Designing a minibinder for ribosomal RNA small subunit methyltransferase A

This site on bacterial ribosomal RNA small subunit methyltransferase A sets leucines and aromatic rings among arginines, lysines and a glutamate. A binder must cover the nonpolar surface while leaving the charged groups access to water or a polar partner.

The target sequence is: MNLLSVNEIKNLLDKYDSSPSKTMGQNFLIDDFTLNKIIEAAELNPKDTILEIGPGLGGLTKELAQKTKKIIAIEKDNAMVQILKETLKDYKNVEIIHGNALLDTNYSLPTHYKVVANIPYYITSPIIRKFLESANPPESMVLMVQKEVGQRICSSPPNMSLLSVSVQFYAKPKIISYISKKCFWPSPKVDSAIIKIIPFKKSEEISHEKFFKIVKSGFSQPRKQLANNFSKSLKINREKVNLWLLKNTTNPKQRAETLSIEDWKNLANSYQHP

The starting design, a helical minibinder of 77 residues, is: MKSVEDMSEEELIEELKQLKEAFGNKFNEEFDIMFEFIEEKEAKGVDEEELKQPLRDFLRFFKEVYEHLQKKKKKKQ

All structures and binding effects here are computed by a model, not measured. Each mutant is made from, and compared with, the best design so far, called the baseline. Mutations always refer to the binder.

1. F27I leaves predicted binding about unchanged. The loop phenylalanine rests on target L102 and P126, whereas isoleucine finds no stable contact. The ring's contacts therefore seem dispensable, and the starting design remains the baseline.

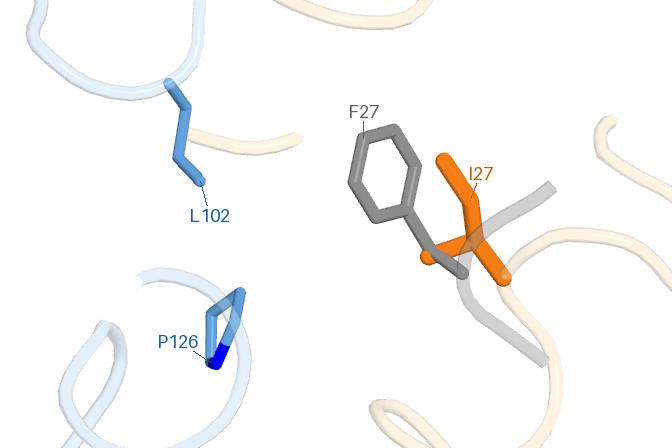
F27I beside target L102 and P126, with the old side chain in gray, the new one in orange and target residues in blue. Dashes in these pictures mark polar contacts in a single prediction; the text counts only contacts that most of the models share.

2. F37E scores below the baseline and is dropped. This helix 2 position trades packing on target Y121 for a salt bridge with target R152. The binder also shifts, and its I33 leaves target L162. In this setting, the new charge pair apparently does not repay the lost packing.

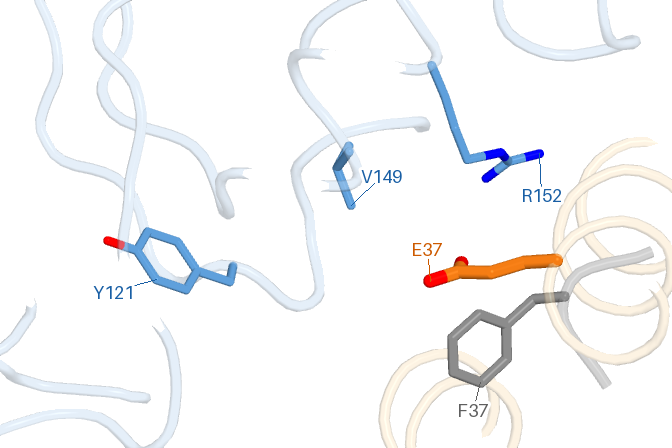
F37E with target Y121, V149 and R152.

3. With E36D, predicted binding is essentially unchanged. The shorter acid in helix 2 keeps the salt bridge to target R152 but no longer reaches target S161 or the backbone of L162. Retaining the charge may be enough here. The baseline keeps E36.

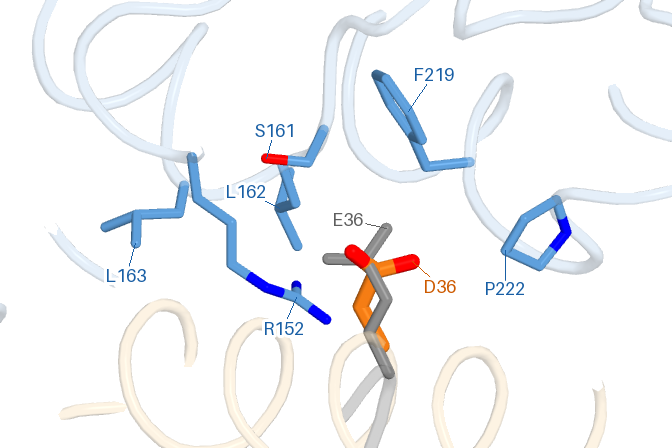
E36D near target R152, S161 and L162.

4. N28S scores above the baseline. In helix 2, asparagine only grazes target K216, while serine forms a hydrogen bond with it. The small hydroxyl group is probably better placed to meet the lysine's amino group. S28 is carried forward.

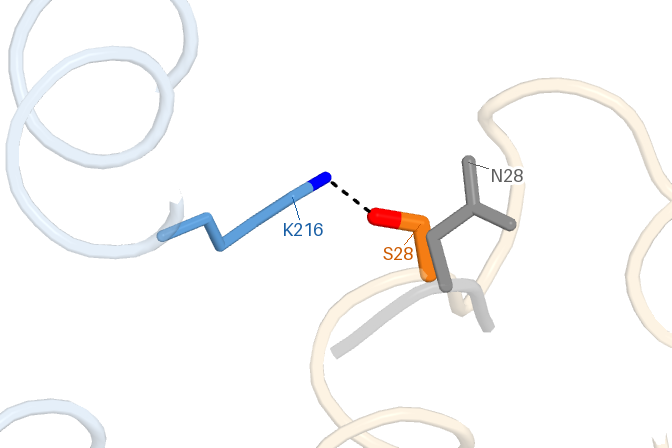
N28S beside target K216.

5. A43Y+F58Y greatly improves predicted binding. In helix 2, Y43 lies against target R223, which alanine scarcely reaches. In helix 3, Y58 keeps the contact with target Y122 and adds Y121, to which binder D57 now forms a hydrogen bond. Tyrosine's flat ring and polar tip plausibly suit both surroundings, although neither mutation is tested alone. Both join the baseline.

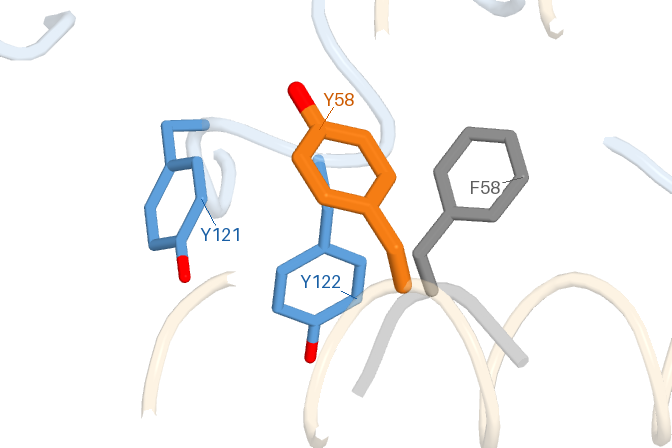
F58Y with target Y121 and Y122.

6. E36V+F61Y scores far below the baseline. V36 touches target L162 and F219 but cannot make glutamate's salt bridge to target R152 or its hydrogen bond to the L162 backbone. In helix 3, Y61 loses the phenylalanine's contact with target P126. The binder shifts, and the hydrogen bonds from its S28 and D57 disappear. Either mutation could be responsible, and neither is kept.

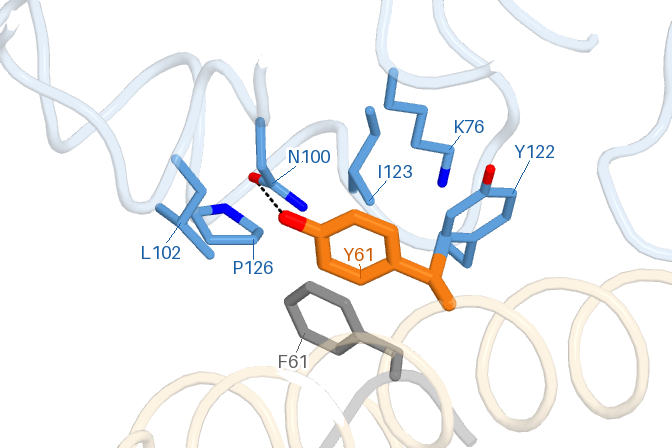
F61Y among target L102, Y122, I123 and P126.

7. For F23M+E29I+E39D+E42M, predicted binding is improved. In helix 2, I29 gives up salt bridges to target R129 and K216 but still lies against both and against F212, suggesting that nonpolar packing suffices there. D39 settles against target P222, which glutamate only brushes, and pairs with target R223. Positions 23 and 42 make no stable target contact before or after. The gain cannot be assigned to one mutation, and all four are carried forward.

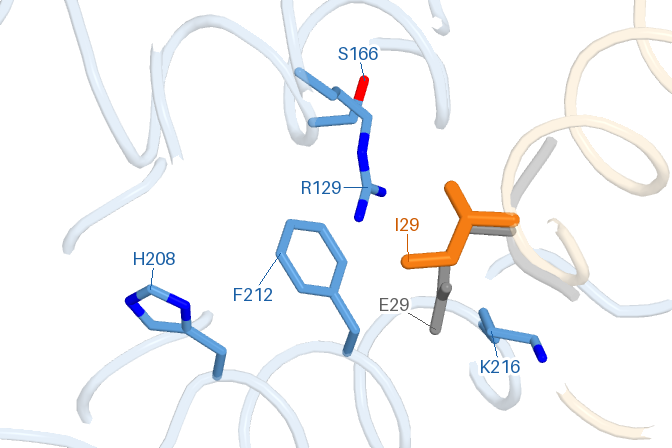
E29I near target R129, F212 and K216.

8. I33W+Y58G sharply reduces predicted binding and is discarded. W33 in helix 2 retains isoleucine's contacts with target L162 and L163 and adds Y121. Glycine removes the ring that covers target Y121 and Y122, and binder D57 also loses Y121. Lost packing and glycine's tendency to loosen helices are plausible causes, though the bulky tryptophan may contribute.

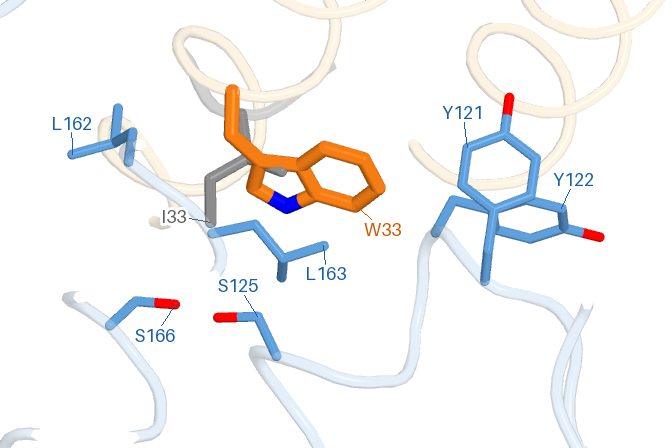
I33W with target Y121, L162 and L163.

9. S28K+I29E+F61V+V65P scores far below the baseline. K28 loses the hydrogen bond to target K216, and E29 regains a salt bridge to target R129 but leaves F212. The smaller V61 no longer reaches target L102 or P126, and binder D57 again loses Y121. P65 contacts target L103, but proline lacks a backbone amide hydrogen and may distort helix 3. These effects cannot be separated, and the baseline stands.

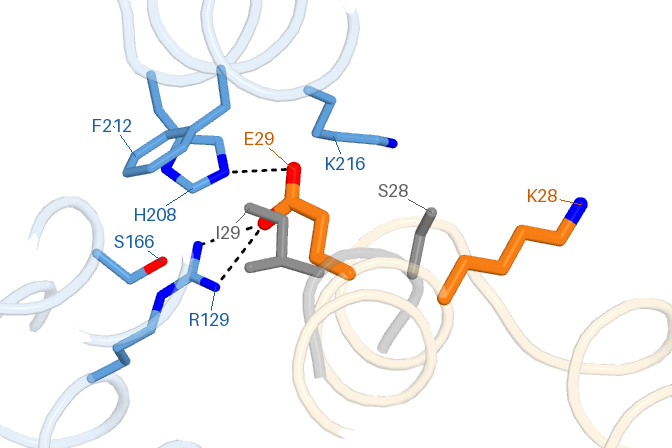
I29E and S28K near target R129, H208, F212 and K216.

10. Q53E scores level with the baseline. The helix 3 glutamine has only a glancing contact with target Y121, whereas glutamate forms a salt bridge with target K189. The attraction may be offset by the cost of taking both charges partly out of water. Q53 stays.

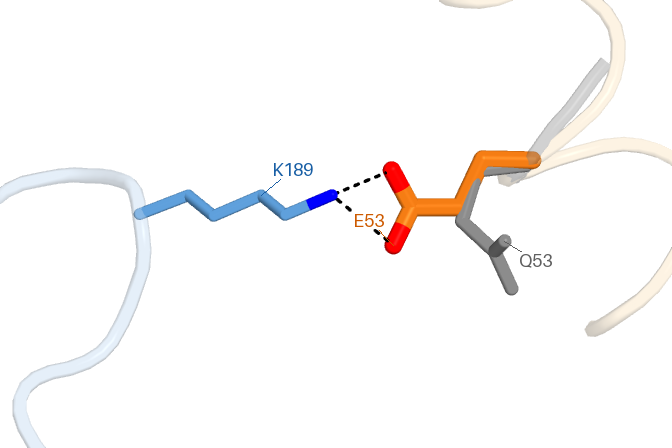
Q53E beside target K189.

11. I29F+F37E produces no clear change in predicted binding and is not adopted. F29 keeps target R129 and F212 and exchanges K216 for L162 and S166. E37 largely loses the ring's contact with target R152, which now pairs with binder E36. F37E alone reduces predicted binding in mutant 2, so either F29 compensates or F37 matters less in this baseline, where it sits on target R152 instead of Y121.

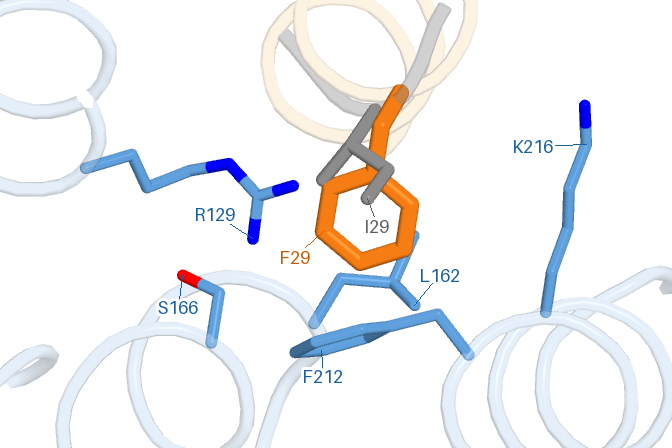
I29F among target R129, L162, S166 and F212.

12. With I29L+F37E+P54K+F61L, predicted binding stays about the same. L29 preserves isoleucine's contacts, while E37 leaves target R152 and sits near the like charge of target E148. In helix 3, K54 lies on target Y121, which proline hardly reaches, and hydrogen bonds to target Q146. L61 keeps target Y122 and I123 but loses L102 and P126. Gains and losses may cancel, and the baseline is retained.

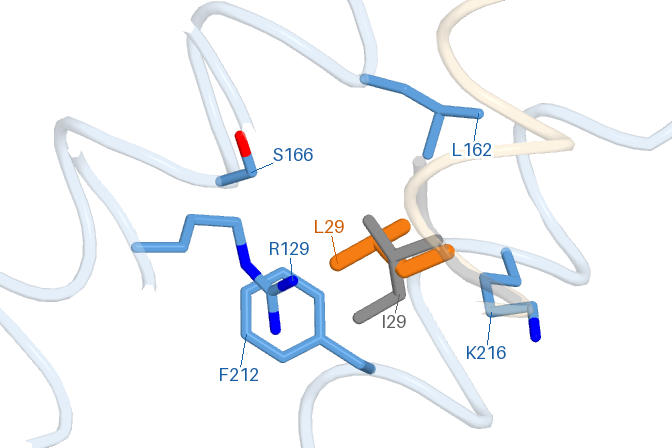
I29L with target R129, F212 and K216.

13. I29V+E30Y+I33W+E64W scores far below the baseline and is set aside. It removes the acids that pair with target R129 (binder E30) and target K76 (binder E64), and introduces three large rings. Lost charge pairing and crowding are possible causes, but the mutant cannot be placed reliably on the target, so no new contacts can explain the result.

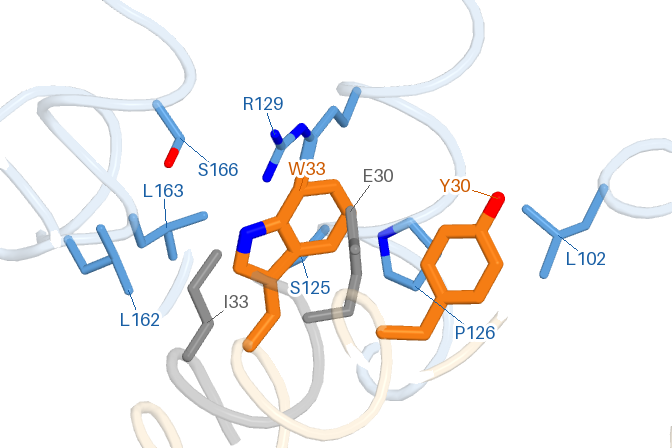
I33W and E30Y with target P126, R129, L162 and L163.

14. For I29D+E30Q+E36I+E40W, all in helix 2, predicted binding is greatly reduced. D29 pairs with target R129 and K216 but leaves F212. Q30 trades its salt bridge to target R129 for a hydrogen bond to S125. I36 gains nonpolar contacts but loses the hydrogen bond to the target L162 backbone, and W40 touches target R152 without balancing its charge. The new acid may be a poor substitute for the three removed. None of the mutations is kept.

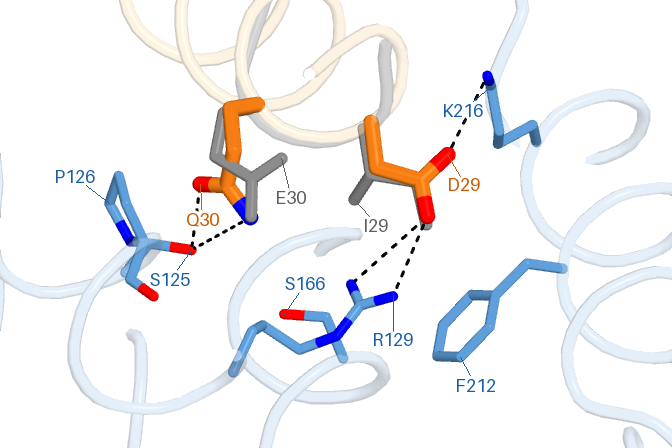
I29D and E30Q near target S125, R129 and K216.

15. F27V+I29W+Y43R+H68M scores below the baseline, which is retained. V27 loses only faint contacts, and W29 spreads onto target L162, S166 and V215. R43 hardly meets target R223, perhaps because like charges repel, and binder D39 loses its salt bridge there. In helix 3, M68 still touches target L103 but loses histidine's hydrogen bond to its backbone. The losses seem to outweigh any benefit from the larger ring.

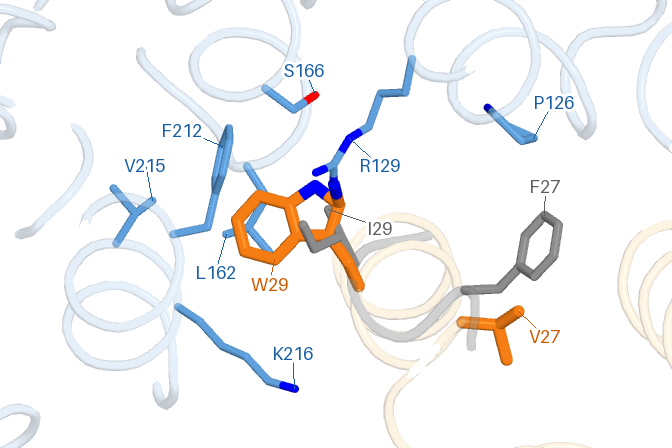
I29W and F27V with target P126, R129, L162 and F212.

The best design overall is mutant 7, which scores far above the start and has a confidently predicted interface. It carries F23M+N28S+E29I+E39D+E42M+A43Y+F58Y.

Its sequence is: MKSVEDMSEEELIEELKQLKEAMGNKFSIEFDIMFEFIDEKMYKGVDEEELKQPLRDYLRFFKEVYEHLQKKKKKKQ

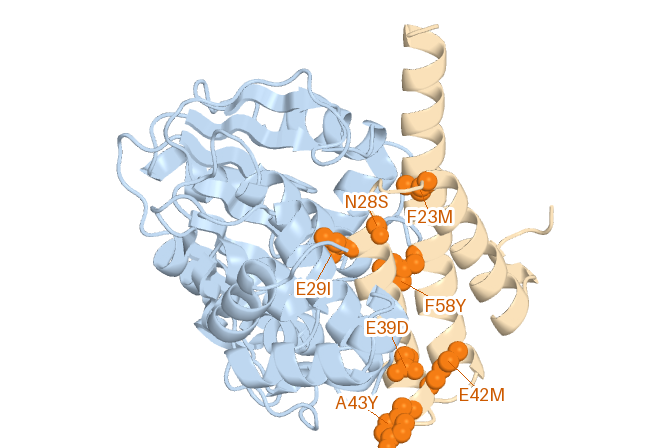
The final complex, with the target in pale blue, the binder in pale orange and side chains that differ from the start as orange spheres.

Along helix 2, the predictions favor nonpolar packing flanked by polar partners. Serine at binder position 28, facing target K216, is the only predicted gain isolated by a single mutation. Position 29 suits a nonpolar side chain against target F212, with leucine and phenylalanine tolerated in combinations, and binder I33 covers target L162 and L163. Acids at 30, 39 and 40 meet target R129, R223 and R152, respectively. Either acid serves at 36, and tyrosine at 43 lies against target R223.

Along helix 3, the favored arrangement places binder D57 and Y58 on target Y121 and Y122, with phenylalanine, or possibly leucine, at 61. Binder E64 and H68 supply polar contacts to target K76 and the L103 backbone. Mostly on the evidence of combined mutations, the predictions disfavor stripping away interface acids, placing tryptophan at 33, facing target K216 or R223 with positive charges, and introducing glycine at 58 or proline at 65.